The target was ribose-5-phosphate isomerase A from Coxiella burnetii: MSKNELKKAAAMEAIQFVKNVNIVGVGTGSTVNYFIDALAEIKHQIEGAVASSVATENRLKEHRIPVVDLNSVSNVDVYVDGADEFNKHFYLTKGGGGALTREKIIAAAAKRFICIVDESKQVDVLGQFPLPIEVIPMARSFVAREIVKLKGDPVYRQGFTTDNGNVILDIHNLTILNPVELEAILNNIPGVIANGLFAQQPADDLLIGTPAGVQLHHRK

The starting design was a 94-residue minibinder: GSKLMKLIEKVKKESKEYVAAKDYAGLLKLAQEAYNETMDMIQNDELDNKEKKIGIKFMGVLMKIRIALNLGTLNEEKFNEFVSDLDALIAEGQ

In silico complex, binder last:
């Protein structure tokens, strides 16, 4: 099976968890696009979707899936999103596409976070993929210097602006042995809005596309 | 042949031209643009697993040259190392 077939299989399996829920949080990225396409087939079984990005909102609207504002709902029943890395503790690296802030907000607001990935995203130690951090533009250089003190190698994503109007620093050369601690440290730097570590609130479930079939893992 | 390998080869060729012209602002822009383009390829699923690992290494090589340029510490030895690193990535992709 191709990598895209593994992603599609994981996305299709996630549909079972959003049947007959009211509000679905919808992530961003190529694996999530397969989920959106499948969600269109059952769009009358849900009340609406909260989008993690402008790109996701546009794709949902193309399928005529009702898009709702997070401020207009009392809760998000299930959040479905991919990841750039995951490990055996359900910790994630996210934000290669730059949507990490809204993804983290919706994941935190959701009753359940289901992460859909193909098996190539599994790592033993997070940090092989550079860790994205969303930063208020005026703080870019200050935050970069603080990251160097933490032994990371920050790279400004030149020419990129997030949906929130901010910039991204990608932190290279990390070996993240304590993701929960690092997530908190990074968030406490003035000017950091959010970072790509999803460890303080990890995924609740992993749906992993493999050639042998989709594997479901519960964190409990 | 792949889109990523073509980009690495382009960066190798153009970086030599910029250094020969002492156009370090042009070299910096080239490195910044190549970084973003590689990230886009990864995010748009244009790379298989082997190419994705090469792409992440390429982003690291681009980071090193950008640091040297921003600090004003680029010299012949560091540039030769950058070219050698690019050659290693091209060979890995064969």
């Amino acid at each position: 099976m191709s990598k895209n077939e593994l992603k599609k299989a994981a996305a299709m399996e996630a549909i079972q968890f959003v049947k007959n829920v009211n509000i679905v949080g919808v992530g961003t990225g190529s694996t999530v696009n397969y989920f959106i396409d499948a969600l269109a087939e059952i769009k009358h079984q849900i009340e609406g979707a909260v989008a993690s990005s402008v790109a996701t909102e546009n794709r949902l609207k193309e399928h005529r899936i009702p898009v709702v504002d997070l401020n207009s709902v009392s809760n998000v029943d299930v959040y479905v999103d991919g990841a750039d890395e995951f490990n055996k503790h359900f910790y994630l690296t996210k934000g290669g596409g730059g949507a990490l802030t809204r993804e983290k907000i919706i994941a935190a607001a959701a009753k359940r976070f289901i992460c859909i990935v193909d098996e190539s995203k599994q790592v033993d130690v997070l940090g092989q993929f550079p860790l994205p951090i969303e930063v208020i533009p005026m703080a870019r250089s200050f935050v970069a210097r603080e990251i160097v003190k933490l032994k990371g190698d920050p790279v400004y994503r030149q020419g990129f602006t997030t949906d929130n109007g901010n910039v991204i620093l990608d932190i290279h050369n990390l070996t993240i042995l304590n993701p929960v601690e690092l997530e908190a440290i990074l968030n406490n730097i003035p000017g950091v809005i959010a970072n790509g570590l999803f460890a303080q609130q990890p995924a609740d479930d992993l749906l992993i596309g493999t050639p042998a079939g989709v594997q479901l893992h519960h964190r409990k | 042949g792949s889109k990523l390998m073509k980009l690495i080869e382009k960066v190798k060729k153009e970086s030599k031209e910029y250094v020969a012209a002492k156009d370090y602002a042009g070299l910096l822009k080239l490195a910044q643009e190549a970084y973003n383009e590689t990230m886009d390829m990864i995010q748009n699923d244009e790379l298989d697993n082997k190419e994705k690992k090469i792409g992440i290494k390429f982003m690291g090589v681009l980071m090193k040259i950008r640091i040297a340029l921003n600090l004003g510490t680029l010299n012949e030895e560091k540039f030769n190392e950058f070219v050698s690193d690019l050659d290693a990535l091209i060979a890995e992709g064969q």

The site ran from the target's helical residues K7, S30 and S120, past D84 and the loops bearing G96, G97 and F129, to a strand surface formed by D153, V155, D170 and H172. The binder covered it with its second and third helices and the loop between them. All structures and outcomes here are computed predictions, and experiments might show otherwise. Each mutant was made from the best design so far, which I call the working design, and compared with it.

The M59L mutant was predicted to leave the binder far less able to bind the target. M59, on helix 3, had rested against the target's H172, and with leucine no reliable binding arrangement emerged. The shorter, branched side chain may have fitted this version of the interface poorly.

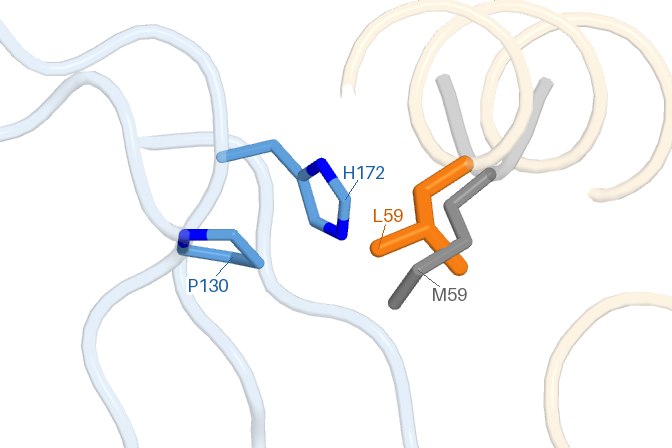
Binder mutation M59L beside target P130 and H172, with the old side chain in gray, the new one in orange and target residues in blue. Only one of the repeated predictions is pictured each time, with dashes for its possible hydrogen bonds; the description keeps to bonds found in a majority of the models.

M59Q was evaluated next, and the computed effect on binding was strongly unfavorable. Glutamine has roughly the reach of methionine but would bring a polar amide up to the target's H172. The complex could not be modelled with confidence, which suggested a need for a nonpolar side chain here.

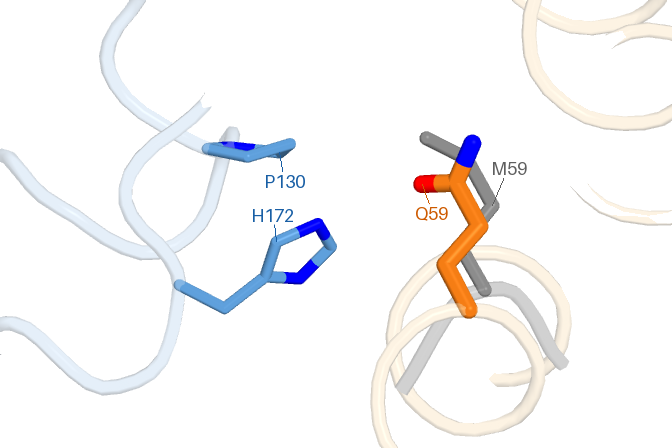
Binder mutation M59Q with target P130 and H172.

The Y35R mutant lost a great deal of predicted affinity. On helix 2, Y35 had lain against the target's V155, D170 and H172 and hydrogen-bonded to D170 and H172. Arginine might in principle pair with the aspartate, but it has no aromatic ring to cover that surface, and the binder found no convincing placement.

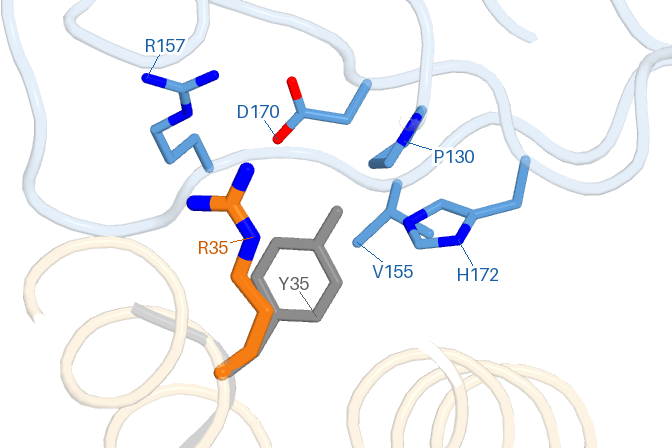
Binder mutation Y35R, laid onto the earlier design's pose, with target P130, V155, R157, D170 and H172.

Together, Y35H, N36D and D45E were expected to weaken binding greatly. Beyond the tyrosine's contacts, this put at risk a hydrogen bond from N36 on helix 2 to the backbone of target Q158. It also lengthened the loop residue D45, which had formed a salt bridge with target K7 and a hydrogen bond with target S30. With no dependable model of the complex, I could not divide the blame.

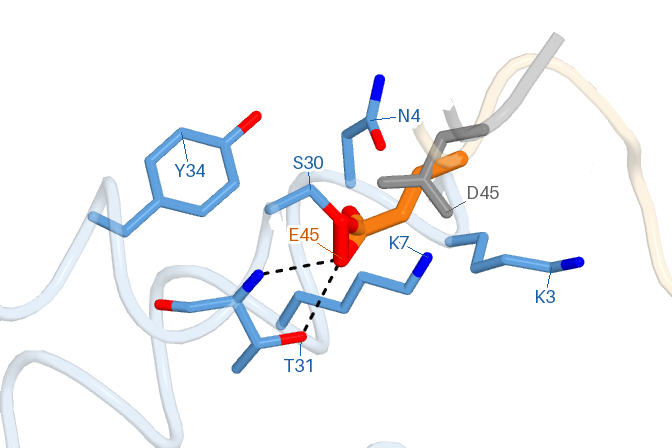
Binder mutation D45E among target K3, N4, K7, S30, T31 and Y34.

For D45P, L47G and N49H in combination, the prediction was strongly unfavorable. Proline removed the charge facing target K7, glycine replaced a loop leucine that had grazed target K3, and histidine replaced the helix 3 asparagine bonded to target S120. The binder's position became uncertain. Lost polar contacts or an altered loop shape could each have been responsible.

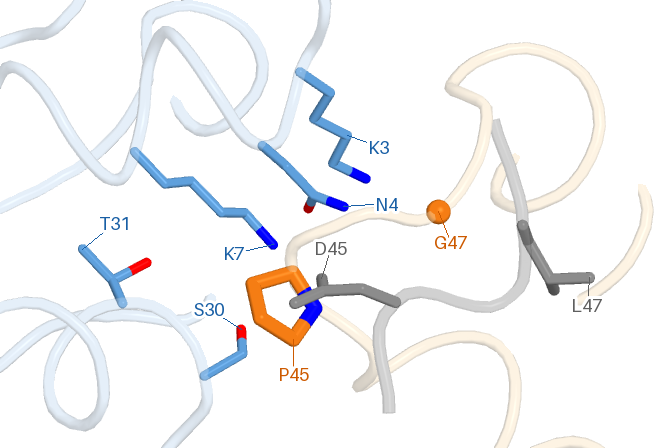
Binder mutations D45P and L47G, laid onto the earlier design's pose, with target K3, N4, K7, S30 and T31.

Y35W cost the binder much of its modelled affinity and left no well-defined complex. Tryptophan is aromatic too, but it is bulkier and lacks the hydroxyl. I inferred that the target patch of V155, D170 and H172 suited tyrosine's particular shape and hydrogen bonding.

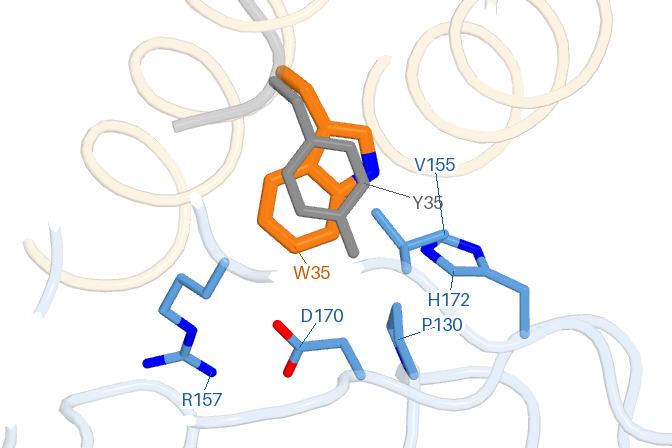
Binder mutation Y35W with target P130, V155, R157, D170 and H172.

The K52E mutant was predicted to bind far better. K52, on helix 3, had only skimmed the target's K3, D84 and K121, holding a positive charge near those lysines. Glutamate formed salt bridges with K3 and K121, probably turning repulsion into attraction, and the binder's D45 also settled against target N4. This mutant became the working design.

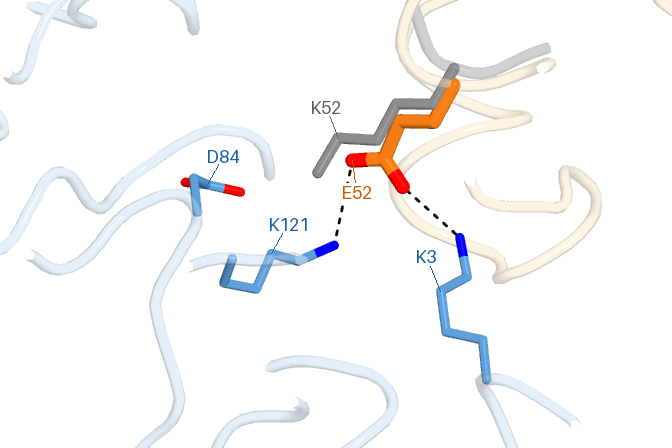
Binder mutation K52E with target K3, D84 and K121.

M59L was tried again with E52 in place, and the computed effect was about neutral. In this working design M59 only brushed the target's P130 and H172. Leucine sat against P130, while binder I67 gained contact with target D153. Methionine stayed, but the contrast with the earlier M59L showed how much a mutation's cost can depend on the rest of the interface.

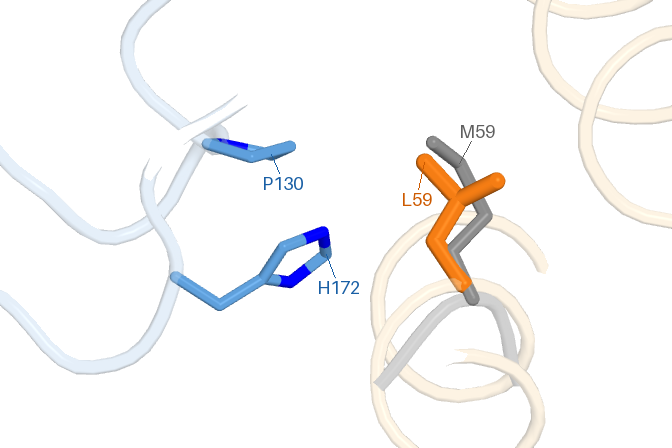
Binder mutation M59L near target P130 and H172.

With M59S, predicted affinity fell steeply, and the binder could not be placed reliably. Methionine's contacts with target P130 and H172 had been light, so they hardly explained a loss this large. Serine is polar, like glutamine, which again pointed to a preference for hydrophobic side chains here.

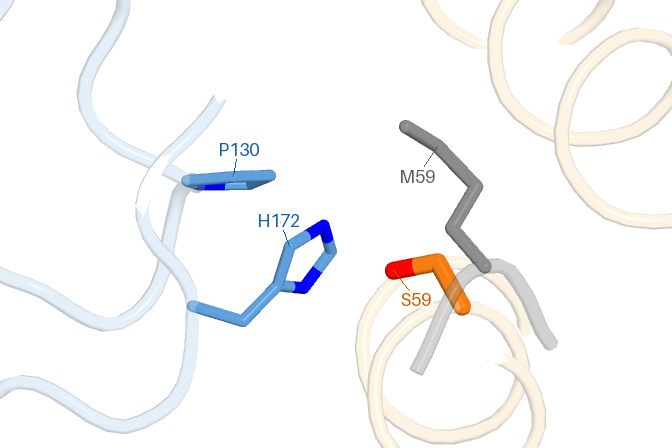
Binder mutation M59S near target P130 and H172.

The Q43Y mutant was expected to be much less able to bind. Q43, on helix 2, had lain along the target's G96 and G97, hydrogen-bonding to D84 and the G97 backbone. Tyrosine still covered those glycines and reached target G29, but made neither hydrogen bond. Binder M39 also lost contact with target G96, as did binder D45 with target N4. The ring apparently could not replace an amide that both donates and accepts hydrogen bonds.

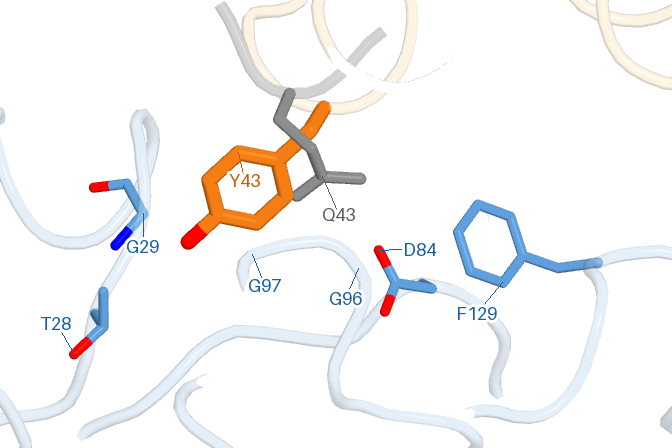
Binder mutation Q43Y among target T28, G29, D84, G96, G97 and F129.

Y35L, L47Q and I56N were evaluated together, and the predicted effect was severely unfavorable, with no trustworthy complex. Leucine could not make Y35's hydrogen bonds, and asparagine put a polar group where I56, on helix 3, had leaned on target F129. L47 had by now bonded to target K3 through its backbone, which glutamine could in principle preserve. The other two mutations seemed likelier causes, though none was isolated.

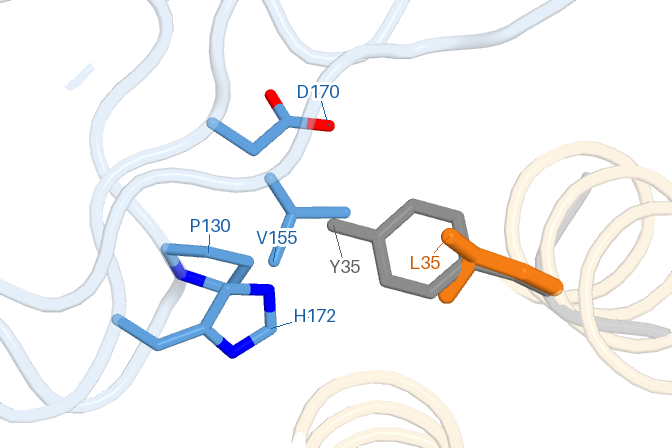
Binder mutation Y35L, laid onto the earlier design's pose, with target P130, V155, D170 and H172.

The mutant combining N36H, M59L and R66I gained predicted affinity. N36 and the helix 3 residue R66 had hydrogen-bonded to the target backbone at Q158 and Y156, respectively, whereas H36 merely grazed target Q158 and I66 target V155. L59 again sat against target P130, and binder I67 met target D153. Those last contacts had also appeared with M59L alone, without benefit, so the contacts did not explain the gain. All three mutations joined K52E in the working design.

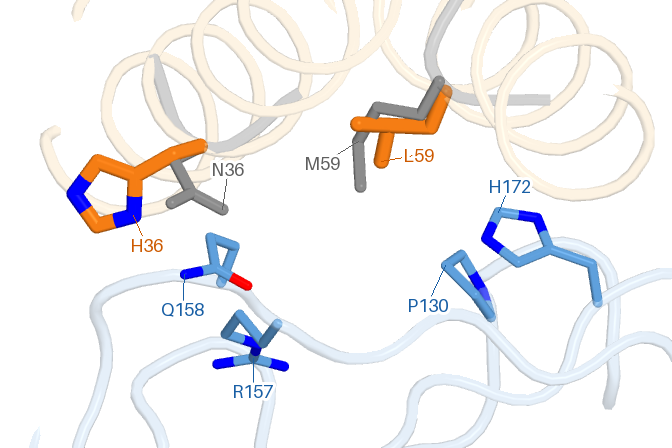
Binder mutations M59L and N36H with target P130, R157, Q158 and H172.

D48L, I56L and I66V together were predicted to leave a far weaker binder. The loop residue D48 had made only glancing contact with target K3, as had I66 with target V155, while I56 had rested on target F129. Losing a negative charge near a lysine or reshaping the contact with the phenylalanine might have mattered, but the modelled complex was too uncertain to tell.

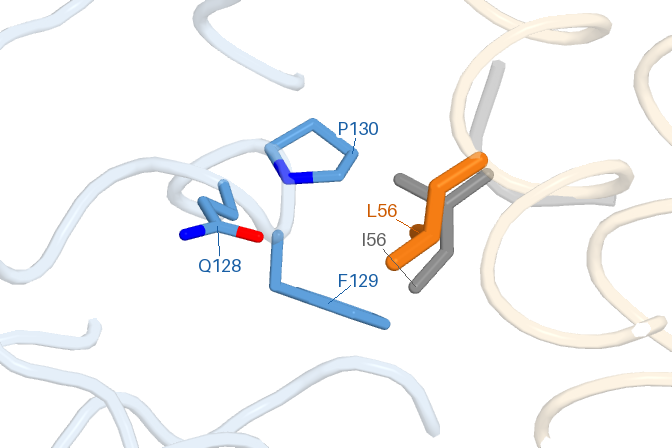
Binder mutation I56L with target Q128, F129 and P130.

For M63R, the computed verdict was strongly unfavorable. M63, on helix 3, had lain across the target's D153, V155 and H172. Arginine kept those contacts and added a salt bridge to D153, so the contacts alone gave no reason for the loss. Perhaps confining a large charged group there cost more than the salt bridge returned.

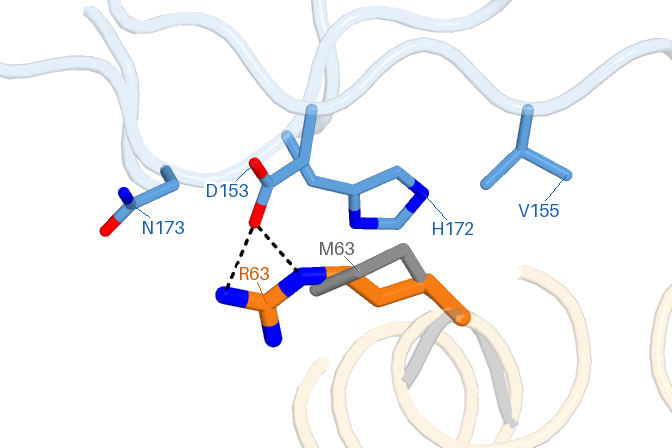
Binder mutation M63R with target D153, V155, H172 and N173.

The M63L mutant lost much of its predicted affinity and had no clear placement on the target. Leucine preserved the hydrophobic character, so shape was the likelier problem. Its branched end may not have adapted to target D153, V155 and H172 as flexible methionine had.

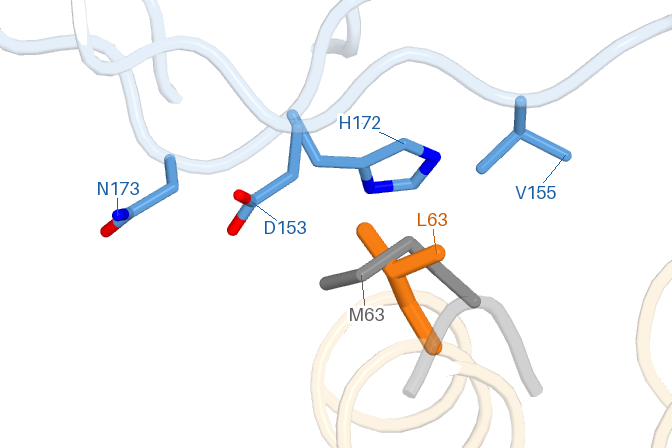
Binder mutation M63L with target D153, V155, H172 and N173.

M63S was expected to leave the binder better able to bind. Serine kept the contact with target H172 and gave up those with D153 and V155. Less contact is no obvious advantage, but alongside the arginine and leucine results it suggested a tight spot that a small side chain relieved. S63 was carried into the working design.

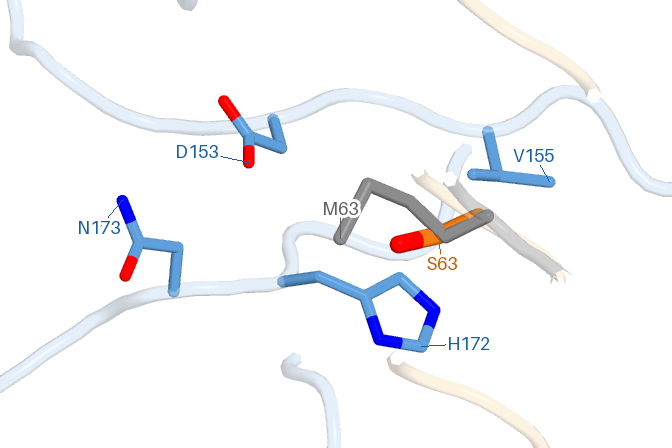
Binder mutation M63S with target D153, V155, H172 and N173.

The modelled effect of S63E on binding was strongly unfavorable. Where serine had touched only the target's H172, glutamate also reached V155 and D153, bringing its carboxylate close to the aspartate's. Charge repulsion and renewed crowding were both plausible causes, and serine stayed.

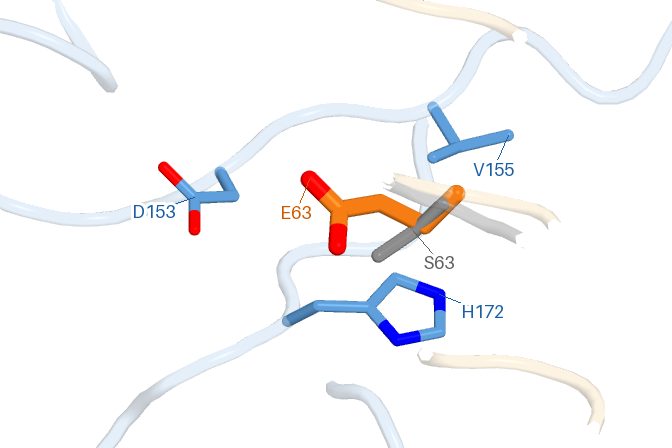
Binder mutation S63E with target D153, V155 and H172.

The best design overall carried N36H, K52E, M59L, M63S and R66I. It had a confidently modelled interface and was predicted to bind far better than the start.

Its sequence was: GSKLMKLIEKVKKESKEYVAAKDYAGLLKLAQEAYHETMDMIQNDELDNKEEKIGIKFLGVLSKIIIALNLGTLNEEKFNEFVSDLDALIAEGQ

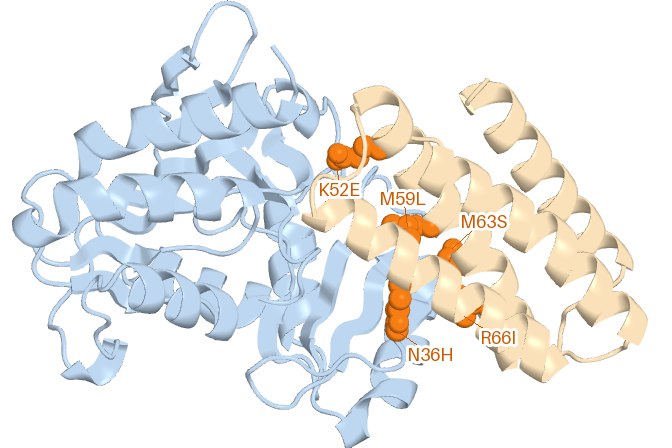
The whole final complex, with the target in pale blue, the binder in pale orange and the side chains that differ from the start as orange spheres.

On the binder's helix 2, the predictions favored tyrosine at 35, hydrogen-bonded to target D170 and H172, and glutamine at 43, bonded to target D84 and the G97 backbone. On helix 3 they favored glutamate at 52 facing target K3 and K121, the clearest single gain. They also preferred a nonpolar residue at 59 beside target P130, with leucine tolerated only once E52 was present, and a small serine at 63 against target H172. H36 and I66 were favored only as part of a combination.

The favored interface also kept binder D45 paired with target K7, binder N49 bonded to target S120 and binder I56 against target F129, although these positions were only ever mutated in groups. Binder Q32 and M39 made contacts too but were never varied. The predictions argued against lysine at 52, polar residues at 59, tyrosine at 43, every replacement tried at 35, and arginine, leucine or glutamate at 63, where even an added salt bridge came with much weaker predicted binding.